# Designing a nanobody against a DUF1858 protein

The target is a DUF1858 domain-containing protein from a Trueperaceae bacterium, and the sequence shown may be one domain of it.

Target sequence: MDPLTVGDVAKMKMAQLLRGAPEARAVLQRHGVDPLQRCHSAALNHMTLKQVLGRTCPVDDVEATLADLLELLGG

Its binding site runs from Met1, Asp2, Leu4 and Asp8 near the N-terminus, through Met12 and the stretch from Gln16 to Glu23, to Glu71, Leu72, Leu73 and Gly74 near the C-terminus. The binder is a nanobody of 121 residues.

Starting sequence: QVQLVESGGGLVQAGGSLRLSCAASGFTSPINRMAWYRQAPGKEREWVAAITSTNGSTRYADSVKGRFTISRDNAKNTVYLQMNSLKPEDTAVYYCNVFRIFRGGTAYNYWGQGTQVTVSA

Here is the predicted structure of the unmutated complex.
Amino acid sequence: MDPLTVGDVAKMKMAQLLRGAPEARAVLQRHGVDPLQRCHSAALNHMTLKQVLGRTCPVDDVEATLADLLELLGG
Amino acid sequence: QVQLVESGGGLVQAGGSLRLSCAASGFTSPINRMAWYRQAPGKEREWVAAITSTNGSTRYADSVKGRFTISRDNAKNTVYLQMNSLKPEDTAVYYCNVFRIFRGGTAYNYWGQGTQVTVSA
């Protein structure tokens, strides 16, 4: 069985993450992602986490952000 | 055949306690995250609590912090919700949930049938 990776989380859609694991919002906010203020949440619905964290709402450390999300999702 | 079965619901007076259980079966790989949601009449289903299997980390909705405790028996793939200091606004159907992420970033939710919790004034 292959464990989940940071790369798998990076390919998730933002809307899918927030709908399926709402507690992820706090993790994103700790890394500077505010869907209502910084990133225009409507644009995030169809974007992957890679797209959001790397370009649309860039964070200082994309890999650390994804690692925290992976831990929360049980990876 | 994937199955989530909740139990432990019932009628209780305000200030009372209940313990919910959810047994998971039929998953072909380890379950990473289990959660409880609830749905009151006329409202959308809302997340209550979650637990991860890897480190036992727990998270709670603000409305239940300090009153509810989620725990897990990894050997049995069973999650529990200990509900203390119950209030009438906790009245809802409580659902067990597994959120799984697959290779490539797709994800799927698994839901139980729900168990009714009714808290009388």

Numbering is sequential along each chain, with no antibody scheme. All structures and outcomes here are computed, and none is measured. Each design is compared with the baseline, the best design so far.

## Phe99Ile

Can isoleucine replace phenylalanine in CDR3? Phe99Ile comes out behind in the prediction. The original ring lies against the target's Met12, Gly20, Ala21 and Leu73, whereas the variant cannot be placed reliably. A smaller, branched side chain probably covers this nonpolar patch less well.

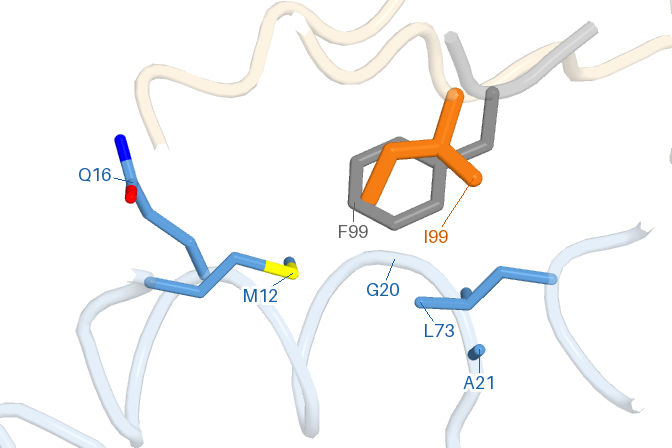
Phe99Ile near Met12, Gly20, Ala21 and Leu73, with the old side chain gray, the new one orange and target residues blue. Throughout, dashed lines are the polar contacts of just the one model drawn; the discussion ignores those that don't recur across predictions.

## Gly104Ala

What does an added methyl group do further along CDR3? Gly104Ala is predicted to finish level with the baseline. Both residues hydrogen-bond to the target's Asp8 through their backbone, which needs no particular side chain. New hydrogen bonds from the binder's Arg33 and Gly105 bring no clear gain, and glycine stays.

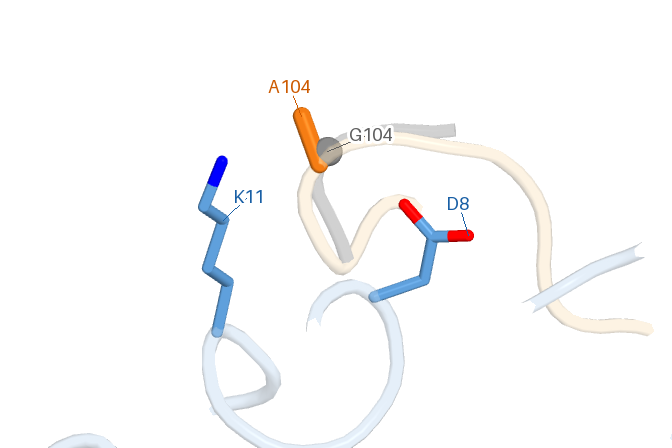
Gly104Ala with the target's Asp8 and Lys11.

## Ala50Gly

And what about removing a methyl group in CDR2? Ala50Gly leaves the prediction about unchanged, so alanine stays. Either residue only grazes the target's Glu23, suggesting there is little to lose. Elsewhere, the binder's Tyr37 shifts its hydrogen bond from the target's Gly20 backbone to that of Arg19.

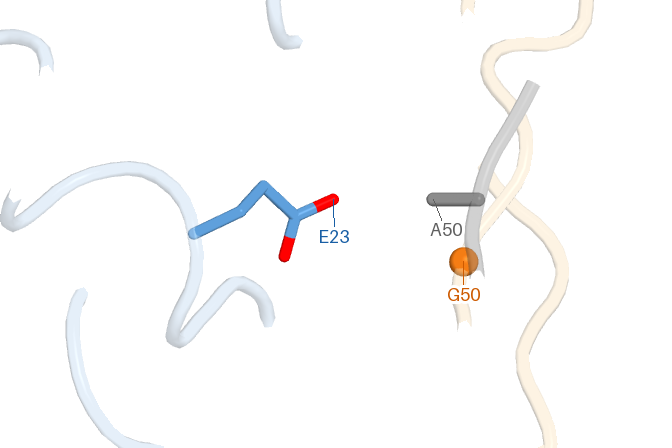
Ala50Gly beside the target's Glu23.

## Arg33Thr

How does threonine compare with arginine in CDR1? The prediction puts Arg33Thr behind. Arginine rests against the target's Ala21 and forms a salt bridge with Glu23, but the variant's placement is uncertain. Threonine is probably too short to make these contacts.

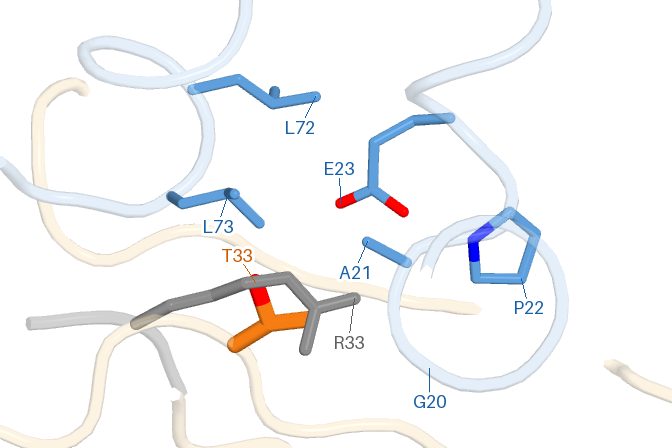
Arg33Thr near the target's Ala21 and Glu23.

## Arg33Gln and Phe99Leu

What happens with glutamine in CDR1 and leucine in CDR3? Together, Arg33Gln and Phe99Leu fall far behind in the prediction, with no dependable binding arrangement. The pair removes both the charge facing the target's Glu23 and the ring covering its nonpolar patch, so neither substitution can be blamed separately.

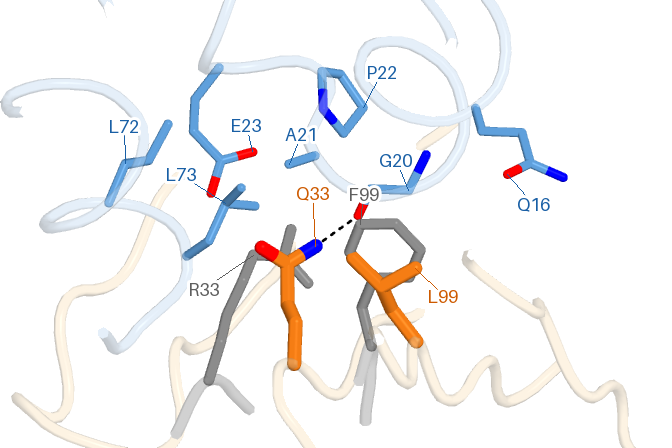
Arg33Gln and Phe99Leu near the target's Gly20, Ala21, Glu23 and Leu73.

## Arg33Tyr

How does an aromatic residue fare at position 33? Arg33Tyr comes out about even in the prediction. Tyrosine keeps the contact with the target's Ala21, lies against Glu23 and replaces the salt bridge with a hydrogen bond. Set beside threonine, this suggests that reaching Glu23 with a polar group matters more than charge. The baseline keeps arginine.

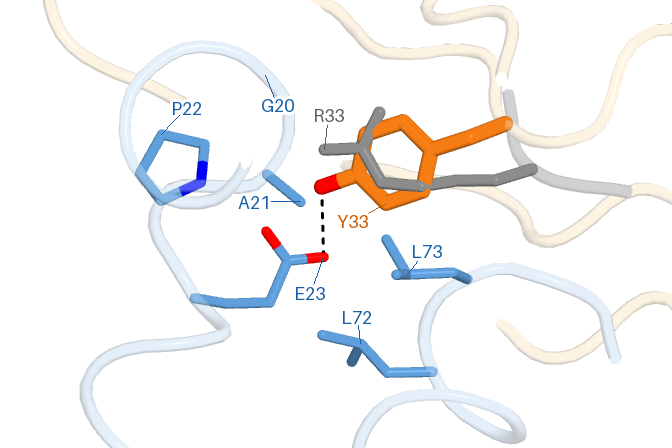
Arg33Tyr with the target's Ala21 and Glu23.

## Asn109Gln

Does a longer amide matter late in CDR3? Asn109Gln comes out ahead in the prediction and becomes the baseline. Asparagine only brushes the target's Gly20, while glutamine settles against it, plausibly thanks to its extra methylene group. The binder's Arg33 also gains a hydrogen bond to the Gly20 backbone, although that bond appeared with Gly104Ala and Ala50Gly without a clear benefit.

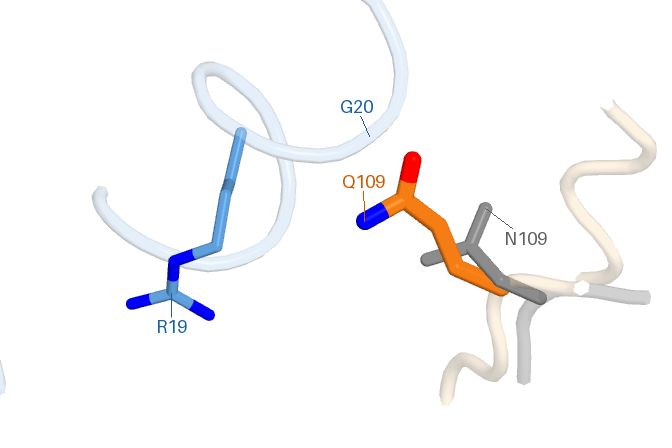
Asn109Gln beside the target's Arg19 and Gly20.

## Ile101Leu

What if the branch of a CDR3 side chain moves? Ile101Leu is level in the prediction, and isoleucine stays. Both residues contact the target's Leu4 and Met12, but leucine trades Leu73 for Val9. This hydrophobic surface seems to accept either shape.

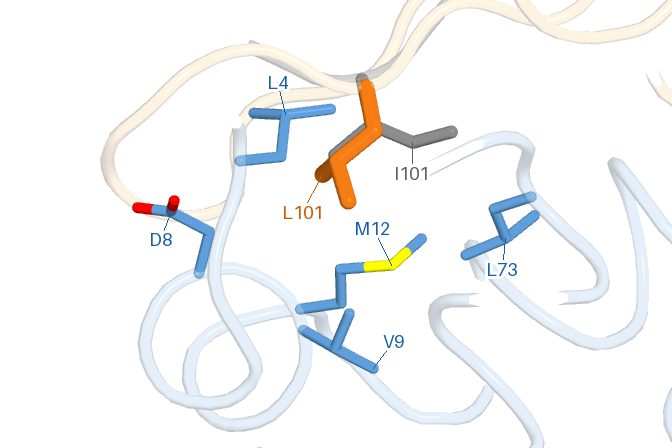
Ile101Leu among the target's Leu4, Val9, Met12 and Leu73.

## Arg59Val

What follows from a small, neutral residue in CDR2? Arg59Val makes no clear difference to the prediction and is not kept. Arginine lies against the target's Glu23 and Leu72, but also near the positive Arg30. Valine retains only Glu23, so lost contact and relieved repulsion may cancel.

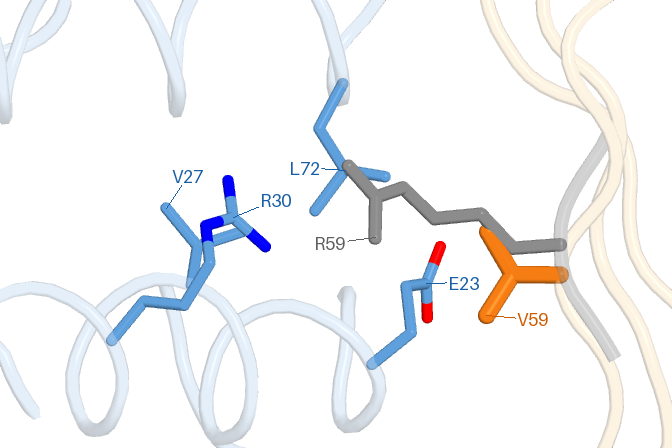
Arg59Val near the target's Glu23, Arg30 and Leu72.

## Arg59Asp and Phe99Arg

What about reversing that charge while adding one in CDR3? Arg59Asp with Phe99Arg ends far behind in the prediction, and its placement is unreliable. Aspartate could repel the target's Glu23, and arginine brings a charge to the nonpolar patch that phenylalanine covered. Either or both could be responsible.

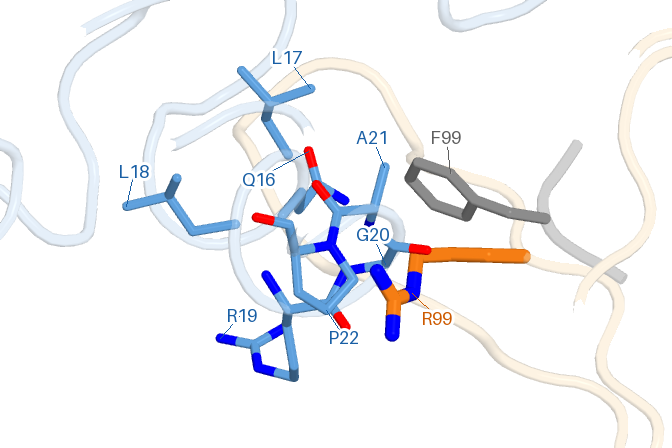
Phe99Arg near the target's Gln16, Gly20 and Ala21, with the variant laid onto the earlier design's pose.

## Ser29Phe

How does a large ring fare in place of a CDR1 serine? The prediction places Ser29Phe ahead, making it the new baseline. Serine sits against the target's Met1, whereas phenylalanine only skims it, so the contacts do not explain the gain.

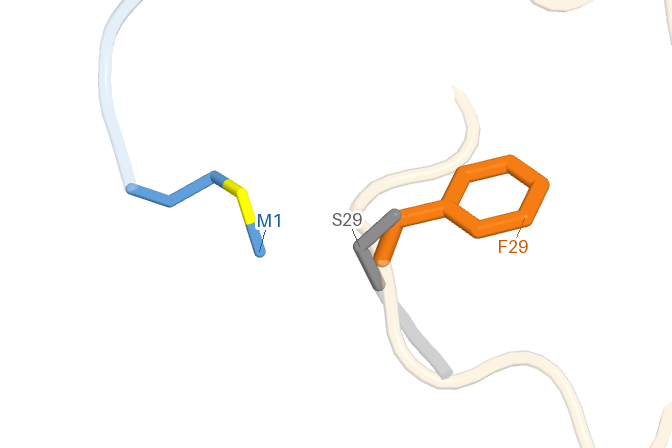
Ser29Phe beside the target's Met1.

## Phe99Asn and Gly105Ser

What do two small polar residues do in CDR3? Phe99Asn with Gly105Ser lands far behind in the prediction, without a trustworthy pose. The binder's Gly105 had only light contact with the target's Asp8, Lys11, Met12 and Gln16. Losing the hydrophobic ring is a likely cause, but serine could also disturb the loop.

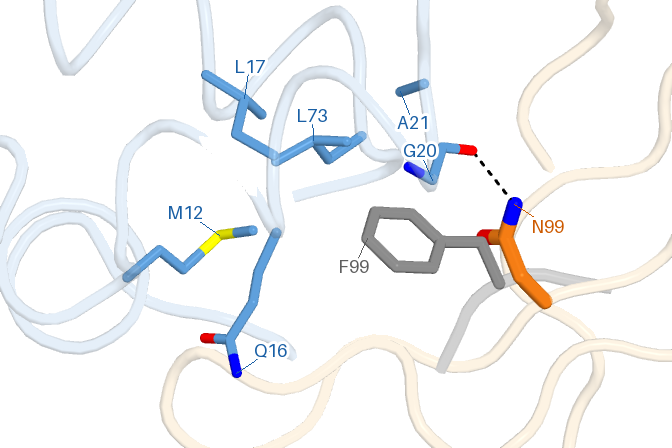
Phe99Asn near the target's Met12, Gly20, Ala21 and Leu73.

## Arg103Asn

Can an amide stand in for the arginine in CDR3? Arg103Asn roughly ties with the baseline in the prediction. Arginine forms a salt bridge with the target's Asp2. Asparagine loses it but touches both Asp2 and Asp8, hydrogen-bonding to Asp8 and the Pro3 backbone. These bonds may compensate, and arginine is retained.

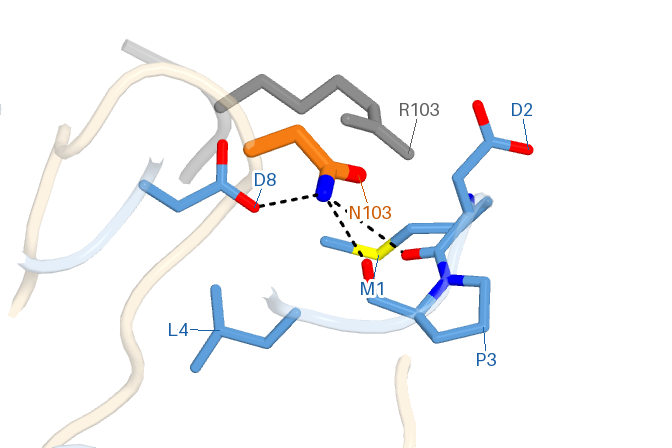
Arg103Asn with the target's Asp2, Pro3 and Asp8.

## Phe99His and Gly104Leu

How do histidine and leucine fare together in CDR3? Phe99His with Gly104Leu comes out far behind in the prediction. Histidine touches the target's Gly20 and hydrogen-bonds to its backbone, but gives up Met12, Ala21 and Leu73. Leucine presses against Lys11, which glycine only grazed. Lost nonpolar contact may explain the result, though leucine could contribute.

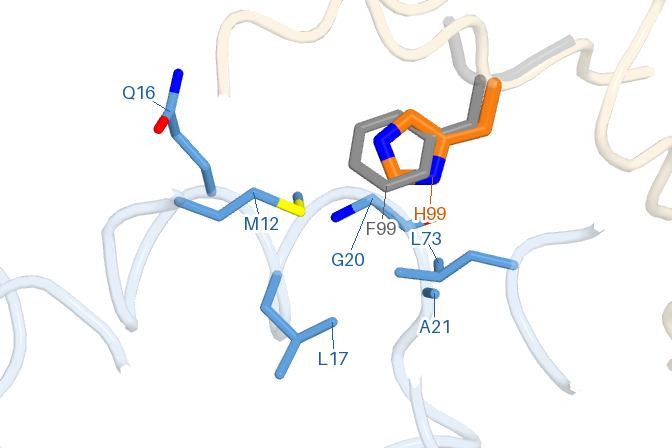
Phe99His near the target's Met12, Gly20, Ala21 and Leu73.

## Asn32Thr and Ser53Met

What comes of changing CDR1 and CDR2 together? Asn32Thr with Ser53Met moves ahead in the prediction, and both enter the baseline. Threonine keeps asparagine's contact with the target's Gly74 and adds a hydrogen bond to the Leu73 backbone. Neither residue at position 53 touches the target steadily.

Elsewhere in the binder, Thr52 exchanges its Gly74 contact for a hydrogen bond to the Leu72 backbone, Ala50 meets Glu23, and Tyr37 loses its bond to Gly20. A better hold on the target's C-terminal backbone may explain the gain, but neither substitution can claim it alone.

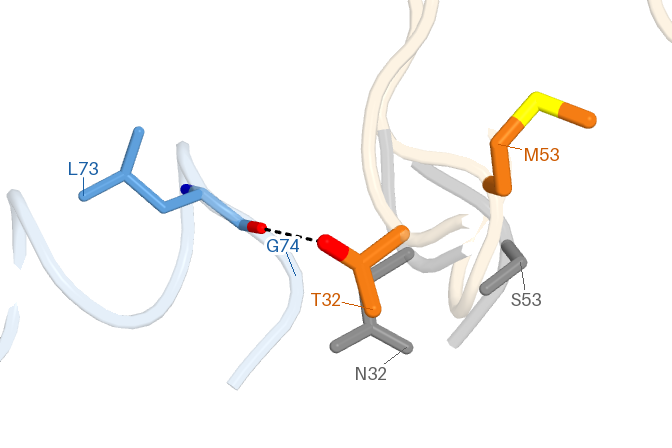
Asn32Thr and Ser53Met, shown with the target's Leu73 and Gly74.

## Phe99Trp

What does a larger ring do at position 99? The prediction leaves Phe99Trp far behind. Tryptophan keeps all of phenylalanine's partners and adds the target's Gln16 and Leu17, while the binder's Tyr37 regains its bond to Gly20. However, the binder's Ala50 loses Glu23 and its Thr54 loses Gly74. The bulkier ring may push CDR2 out of position, so touching more residues need not mean a better fit.

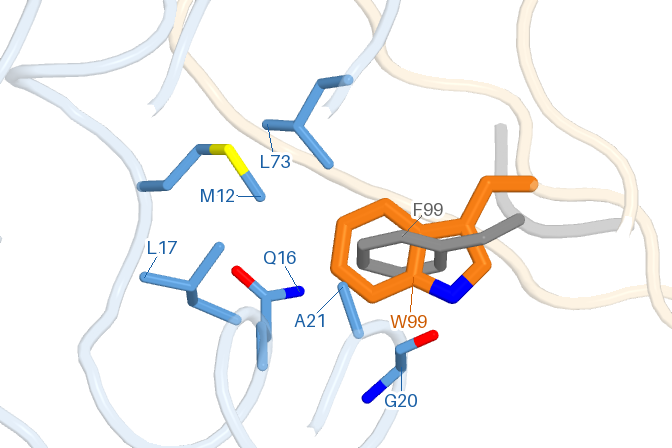
Phe99Trp among the target's Met12, Gln16, Leu17, Gly20 and Leu73.

## Phe102Ser

What if another CDR3 phenylalanine becomes serine? Phe102Ser stays about level in the prediction and is not adopted. Both residues only brush the target's Leu4 and Asp8, so this ring apparently contributes little. The binder's Gln109 loses its Gly20 contact without a clear cost, which cautions against crediting that contact for the earlier gain.

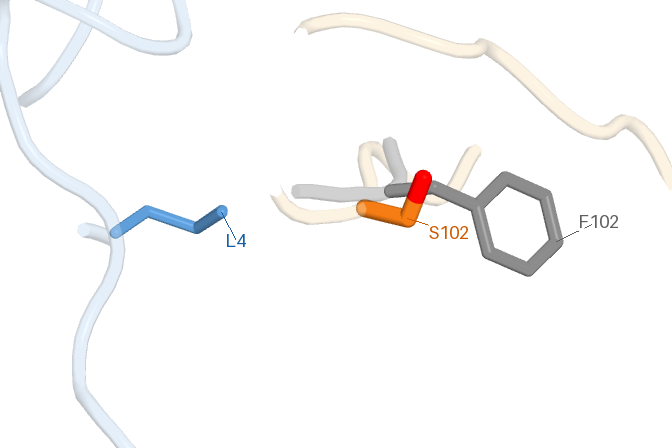
Phe102Ser beside the target's Leu4.

## What this target wants from a binder

The best design carries Ser29Phe, Asn32Thr, Ser53Met and Asn109Gln. It comes out far ahead of the start in the prediction, with a confidently modelled interface.

Final sequence: QVQLVESGGGLVQAGGSLRLSCAASGFTFPITRMAWYRQAPGKEREWVAAITMTNGSTRYADSVKGRFTISRDNAKNTVYLQMNSLKPEDTAVYYCNVFRIFRGGTAYQYWGQGTQVTVSA

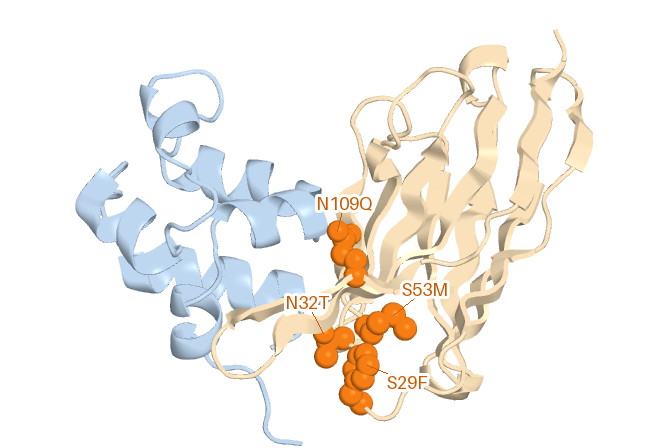
The final complex, with the target pale blue, the binder pale orange and side chains that differ from the start as orange spheres.

The predictions favor a hydrophobic center, with the binder's Phe99 over the target's Met12, Gly20, Ala21 and Leu73, and isoleucine or leucine at binder position 101 against Leu4 and Met12. At position 33 they favor a long side chain that bonds to the target's Glu23, either arginine or tyrosine. The framework's Tyr37 and Trp47, never varied, rest against the target's Pro22.

Around this center, the favored design hydrogen-bonds to the target's Leu73 and Leu72 backbone through Thr32 and Thr52, and to Asp8 through the Gly104 backbone. Binder position 103 takes arginine or asparagine near the target's aspartates. Glutamine at 109, phenylalanine at 29 and methionine at 53 alongside Thr32 are also favored, for less certain reasons, while positions 50, 59 and 102 tolerate the smaller neutral residues tried.

The predictions argue against shortening Arg33 to threonine and, above all, against replacing Phe99: isoleucine and tryptophan each fall behind alone, as does every paired design that changes it.